# Designing an antibody Fv against a BrnT family toxin

How does an antibody grip a surface that mixes charged and oily side chains? This site on a BrnT family toxin combines an arginine-rich helix, acidic residues, aliphatic patches and a terminal tryptophan. A binder must cover nonpolar surface without leaving buried polar groups unpartnered.

Target sequence: MKIKRFDWDNTNIEHIARHNVTPDEAEEAFIDALFRKGRDRRLLVYGVTDAGRYLLVVVILKPDGVARVITARDMSRSERRYYLREKGVW

Starting Fv: VH: EVQLVQSGAEVKKPGSSVKVSCKASGGTFGDNPFSWVRQAPGQGLEWMGGIILGYGIINYAQKFQGRVTITADESTSTAYMELSSLRSEDTAVYYCARKTVSISPYMSWGQGTLVTVSS VL: NFMLTQPHSVSESPGKTVTISCTRSSGSISSNKVYWYQQRPGSAPTTVIYRTSYRPSGVPDRFSGSIDSSSNSASLTISGLKTEDEADYYCQSKDKILNSTVFGGGTKLTVL

Predicted complex (target, then binder):
Amino acid sequence: MKIKRFDWDNTNIEHIARHNVTPDEAEEAFIDALFRKGRDRRLLVYGVTDAGRYLLVVVILKPDGVARVITARDMSRSERRYYLREKGVW
Amino acid sequence: EVQLVQSGAEVKKPGSSVKVSCKASGGTFGDNPFSWVRQAPGQGLEWMGGIILGYGIINYAQKFQGRVTITADESTSTAYMELSSLRSEDTAVYYCARKTVSISPYMSWGQGTLVTVSS
Amino acid sequence: NFMLTQPHSVSESPGKTVTISCTRSSGSISSNKVYWYQQRPGSAPTTVIYRTSYRPSGVPDRFSGSIDSSSNSASLTISGLKTEDEADYYCQSKDKILNSTVFGGGTKLTVL
Repeated sequence: MKIKRFDWDNTNIEHIARHNVTPDEAEEAFIDALFRKGRDRRLLVYGVTDAGRYLLVVVILKPDGVARVITARDMSRSERRYYLREKGVW
Repeated sequence: EVQLVQSGAEVKKPGSSVKVSCKASGGTFGDNPFSWVRQAPGQGLEWMGGIILGYGIINYAQKFQGRVTITADESTSTAYMELSSLRSEDTAVYYCARKTVSISPYMSWGQGTLVTVSS
Repeated sequence: NFMLTQPHSVSESPGKTVTISCTRSSGSISSNKVYWYQQRPGSAPTTVIYRTSYRPSGVPDRFSGSIDSSSNSASLTISGLKTEDEADYYCQSKDKILNSTVFGGGTKLTVL
């Protein structure tokens, strides 16, 4: 999966701020991510920020490697277990 | 800053078992990955296995499968490694090490526990 | 599973630059992050590079990490060598297949 840039505006910045997630944190989650296909052209991105937050980031992929962030929030405990088992922790 | 304090050095005979403890202080415990890494004299680092107690995740290096048991006790913030059927080749310093999250390095290491296996 | 191969030893003079290689025998090094540890005699290891190229707080910027996908290797580069850099250096990368991790064999750095 190759993302060239992110499509940010006031709408999605304010939306993820409701979960106390900044654009930088959402982008950091892509560095070592576990990707899963979601409904309606969405991509589910399970990742960990530089500060150690386990996030789920949901994006729509646009042409030319552009990702539009739809939402971003902390993973649930079951999502963290899934990520840890699938991604390898050691 | 988490500090890891390990149990003291041990001298063991071949065929016996050793259990090394690693007590964590100054941080969280149950959700953090803990690993056991050994180093034979003059040799490199060798991962033995690890535990994330709060997620019920335990993995062992293939070389030690069947001989190593890794456990933890959240109430005392202590991880344990037990190695059975000891051989002279198991003479090493045994370290515990802790990550904060899955992608972090092992930033916290115990002081090491020398286990000497001799007849 | 895989191996991480490092040179057994490297040496260089103070003020110079040294590069320590870490070659992964199977699986892509660029899709698996590489961690570097320094170990001085009688001490536990300490981290100098994590996630291939990042430095923890307190590690001098003369330590750097990189990847070469064509050779499937990572490198630790130490510029402006100081006598205090004399230590053993280990690379590490995880094994997703076995749910384990691998350390390289280690490299002894001598600063002459």

All structures and outcomes here come from a computational model and remain untested by experiment. Residues are numbered sequentially along each chain, not by an antibody convention.

## 1. What does Y to F at heavy-chain position 106 do?

The mutant is predicted to bind more weakly than the starting design. The tyrosine only grazes target V89 and W90, and phenylalanine makes no lasting contact. Heavy-chain I57 gains packing on target W90, but heavy-chain N59 loses its hydrogen bond to that residue, and heavy-chain S102 lets go of target Y54 and V89. The missing hydroxyl may act indirectly, through loop shape.

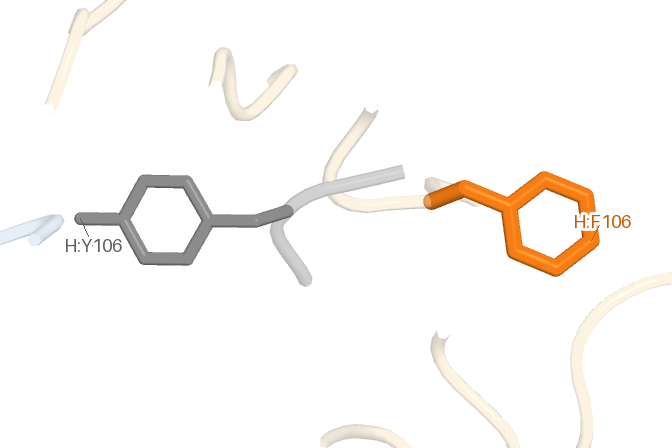
Y to F at heavy-chain 106, with the old binder overlaid on the new pose; close-ups show old side chains gray, new ones orange and target residues blue, though none is near enough here. In every panel, a dashed line is a polar contact in that particular model; some don't hold up in repeat predictions, and the text doesn't count them.

## 2. How does N to W at heavy-chain position 59 fare?

The calculation strongly disfavors it. Asparagine both hydrogen-bonds to target W90 and rests against it. The mutant cannot be placed reliably, perhaps because a second indole crowds the target's own.

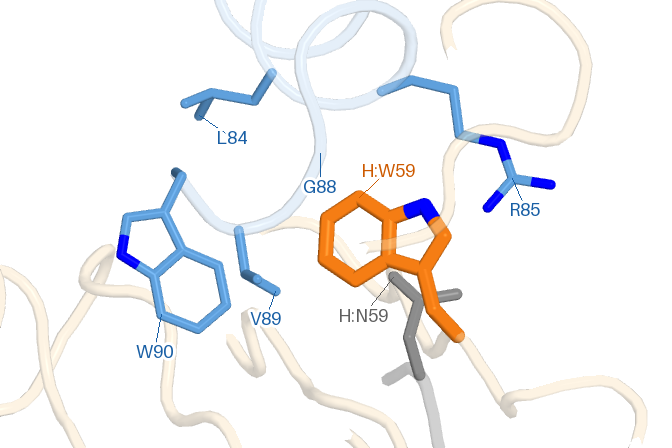
N to W at heavy-chain 59, with target L84, R85 and W90.

## 3. What follows from Y to W at heavy-chain position 55?

Binding is predicted to be much weaker. Tyrosine lies across target R77, R80, R81 and L84 and hydrogen-bonds to R80. Tryptophan yields no trustworthy complex, suggesting that an aromatic ring is not enough: its shape or hydroxyl may matter too.

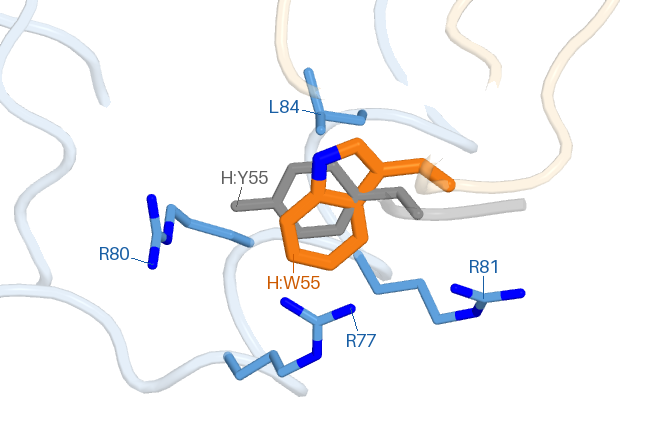
Y to W at heavy-chain 55, with target R77, R80, R81 and L84.

## 4. What about G to A at heavy-chain position 54?

This mutation is predicted to be deleterious. The backbone hydrogen bond to target R77 survives, and light-chain N99 gains one to target W90. However, heavy-chain D31 loses its salt bridge with target R77, which may outweigh that gain.

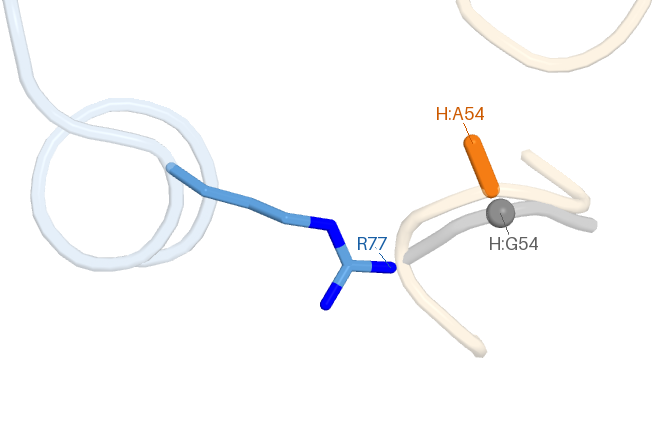
G to A at heavy-chain 54, beside target R77.

## 5. What happens with Y to A at heavy-chain position 55?

By the model, this mutant is far less likely to bind. Its placement is uncertain, but a methyl group could hardly replace tyrosine's broad contact with the target helix or its hydrogen bond to target R80. Together with the tryptophan result, this suggests a specific fit.

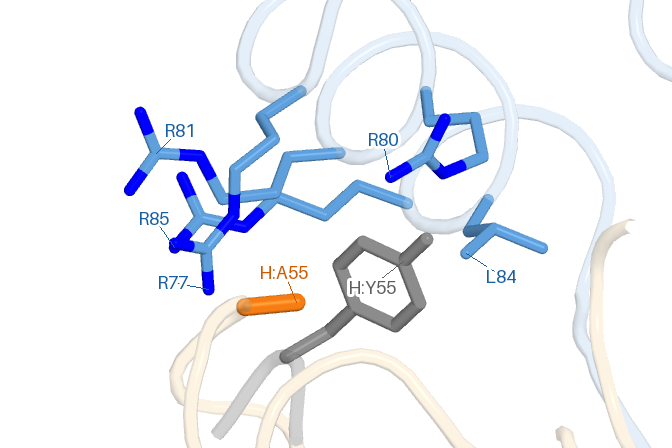
Y to A at heavy-chain 55, with target R77, R80, R81 and L84.

## 6. How does G to Y at heavy-chain position 54 compare?

It is predicted to be neutral, and glycine stays. Where glycine offers a backbone hydrogen bond, tyrosine both hydrogen-bonds to target R77 and packs against it. The salt bridge from heavy-chain D31 again disappears, and the added packing plausibly compensates.

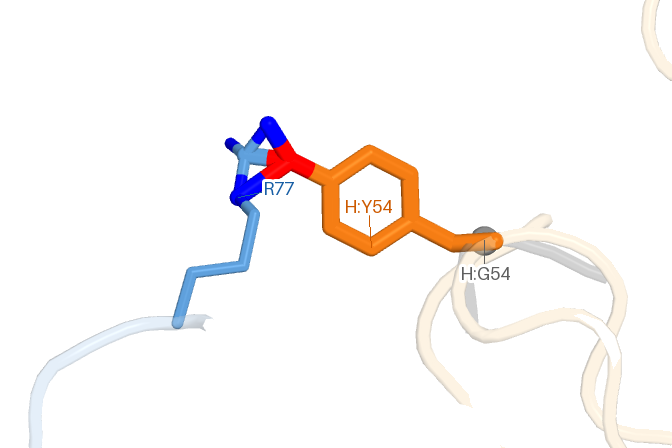
G to Y at heavy-chain 54, beside target R77.

## 7. What does T to Y at light-chain position 101 do?

The mutation is predicted to be highly deleterious. Threonine touches target W90 and hydrogen-bonds to its backbone. The model finds no dependable arrangement with tyrosine, whose ring may be too large for this space.

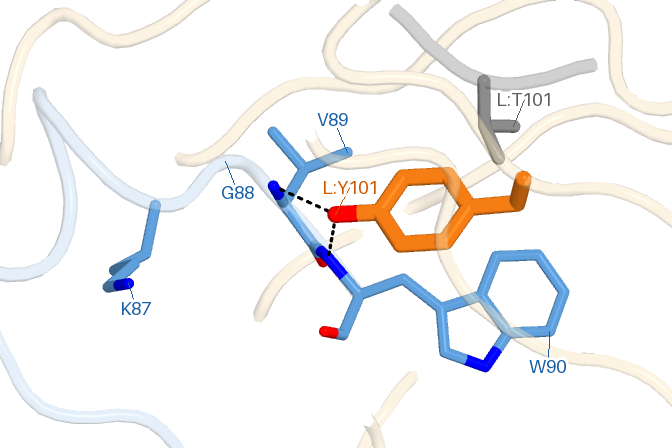
T to Y at light-chain 101, with target K87 through W90.

## 8. How does K to L at heavy-chain position 99 fare?

Much weaker binding is predicted. Lysine donates a hydrogen bond to the backbone of target V89, which leucine's shorter, nonpolar side chain cannot do. That is a likely cause, although the mutant complex is too uncertain to inspect.

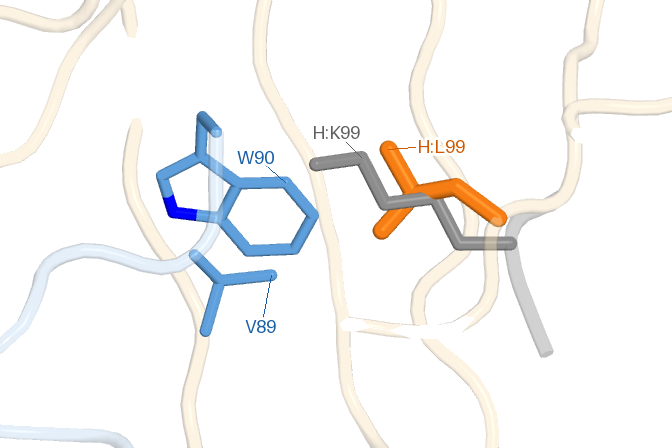
K to L at heavy-chain 99, with target V89 and W90.

## 9. What comes of G to L at heavy-chain position 50?

It is heavily disfavored by the calculation. Glycine only brushes target W90, yet leucine leaves the model without a convincing complex. Having no side chain here may be what makes room for the tryptophan.

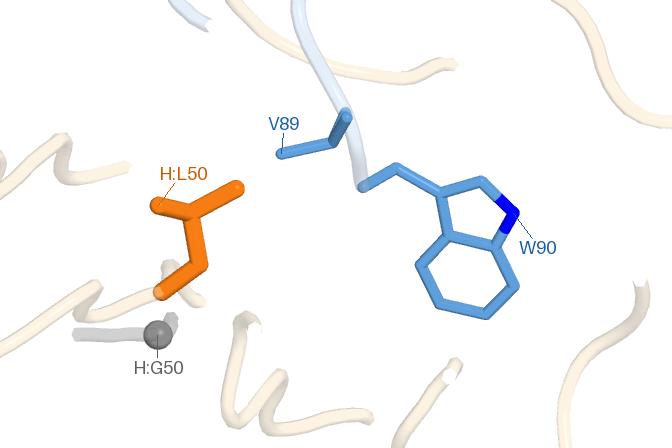
G to L at heavy-chain 50, with target V89 and W90.

## 10. What about I to E at heavy-chain position 57?

The model makes binding far less likely. Isoleucine sits against target L84 and R85. Glutamate could in principle pair with the arginine, but no reliable structure emerges. Trading hydrophobic contact for a partly buried charge probably costs too much.

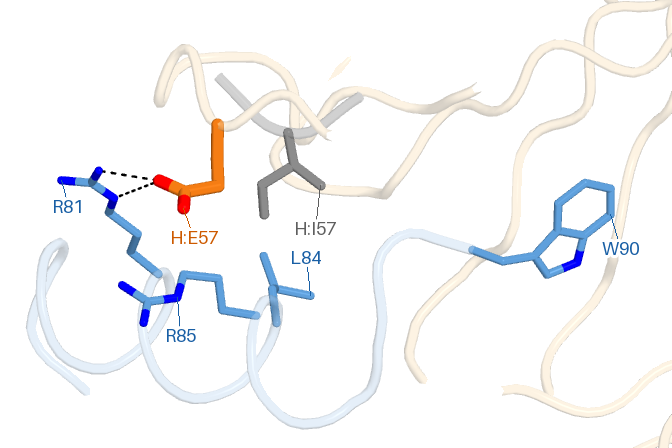
I to E at heavy-chain 57, with target R81, L84, R85 and W90.

## 11. What happens with G to D at heavy-chain position 54?

The calculation disfavors this mutant. Aspartate keeps the backbone hydrogen bond to target R77 but forms no salt bridge with it. That arginine also loses its salt bridge to heavy-chain D31 and its packing with heavy-chain Y55. Nearby opposite charges do not necessarily pair.

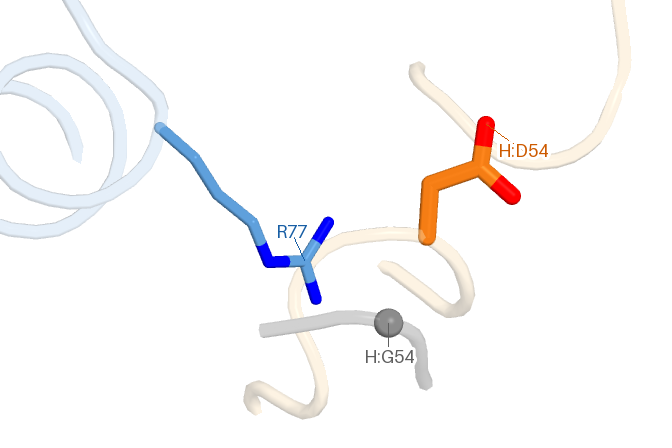
G to D at heavy-chain 54, beside target R77.

## 12. How does N to F at heavy-chain position 59 compare?

It is predicted to bind much more weakly than the start, still the best design so far. Phenylalanine cannot reproduce asparagine's hydrogen bond to target W90, and its own contacts are unresolved. As with tryptophan here, excess bulk is a plausible cause.

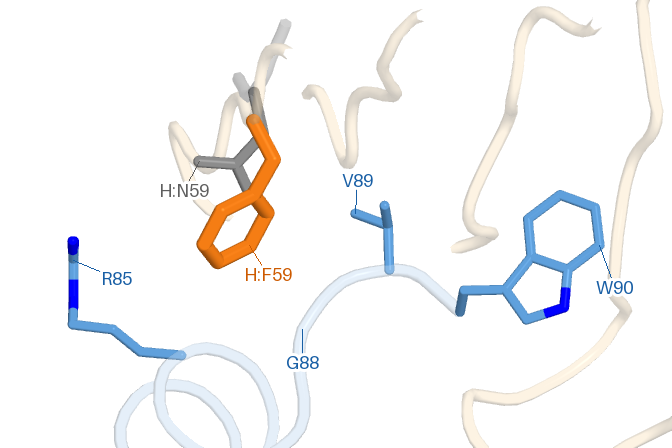
N to F at heavy-chain 59, with target R85, G88, V89 and W90.

## 13. What follows from K to F at light-chain position 33?

This mutant is predicted to bind much more tightly and becomes the best design so far. Lysine touches target D32 without forming a salt bridge. Phenylalanine keeps that contact and also reaches target I31. The ring may cover nonpolar surface while avoiding the cost of stripping water from a charge.

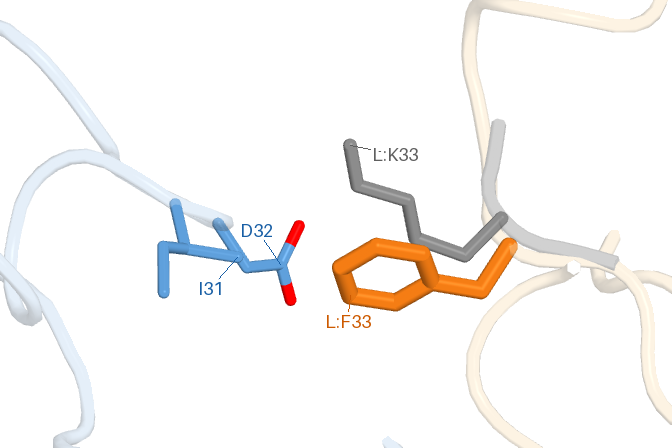
K to F at light-chain 33, with target I31 and D32.

## 14. What does adding F to Y at heavy-chain position 34 do?

The calculation favors it over the best design so far, so it is kept alongside light-chain F33. Either ring only skims target W90, but heavy-chain S102 gains a hydrogen bond to the backbone of target D50. Direct contacts do not explain the gain, which may reflect a shift in neighboring loops.

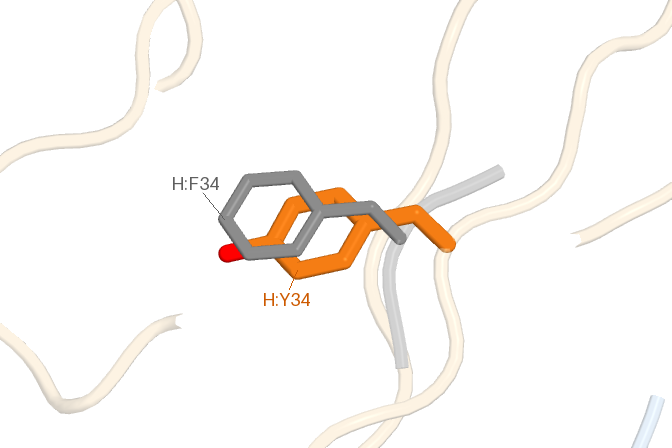
F to Y at heavy-chain 34, with no target residue near enough to draw.

## 15. How does I to L at heavy-chain position 103 fare?

Predicted binding is essentially unchanged, and isoleucine stays. Both isomers nestle against target E28, I31, V48, T49 and D50 and share a backbone-to-backbone hydrogen bond with T49. Light-chain R51 loses contact with target I31, at no evident cost.

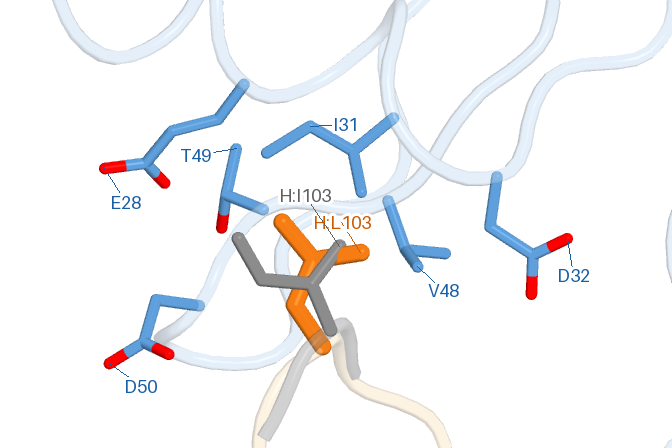
I to L at heavy-chain 103, with target E28, I31, V48, T49 and D50.

## What the target wants from a binder

The best design overall combines K to F at light-chain position 33 with F to Y at heavy-chain position 34. It is predicted to bind much more tightly than the start, with a confidently modelled interface.

Final Fv: VH: EVQLVQSGAEVKKPGSSVKVSCKASGGTFGDNPYSWVRQAPGQGLEWMGGIILGYGIINYAQKFQGRVTITADESTSTAYMELSSLRSEDTAVYYCARKTVSISPYMSWGQGTLVTVSS VL: NFMLTQPHSVSESPGKTVTISCTRSSGSISSNFVYWYQQRPGSAPTTVIYRTSYRPSGVPDRFSGSIDSSSNSASLTISGLKTEDEADYYCQSKDKILNSTVFGGGTKLTVL

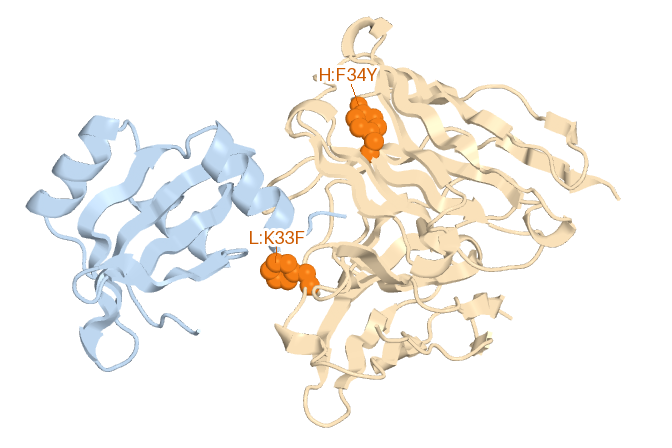
The final complex, with the target pale blue, the binder pale orange and the mutated side chains as orange spheres.

The predictions favor enclosing target W90 with heavy-chain P33, W47, I52 and N59 and light-chain T101, while heavy-chain K99 donates a hydrogen bond to the target's terminal backbone. Along the target helix, they favor tyrosine at heavy-chain 55, hydrophobic isoleucine at 57, and glycine or tyrosine at 54. Glycine there preserves the salt bridge between heavy-chain D31 and target R77.

Near target I31 and V48, either isoleucine or leucine suits heavy-chain 103. Phenylalanine is preferred to lysine at light-chain 33, although it touches only target D32 in the final complex. Tyrosine at heavy-chain 34 appears to help indirectly.

The predictions argue against bulky residues at heavy-chain 50 and 59 or light-chain 101, glutamate at heavy-chain 57, and alanine or aspartate at heavy-chain 54. They also favor keeping heavy-chain Y55, K99 and Y106, even though the last hardly meets the target.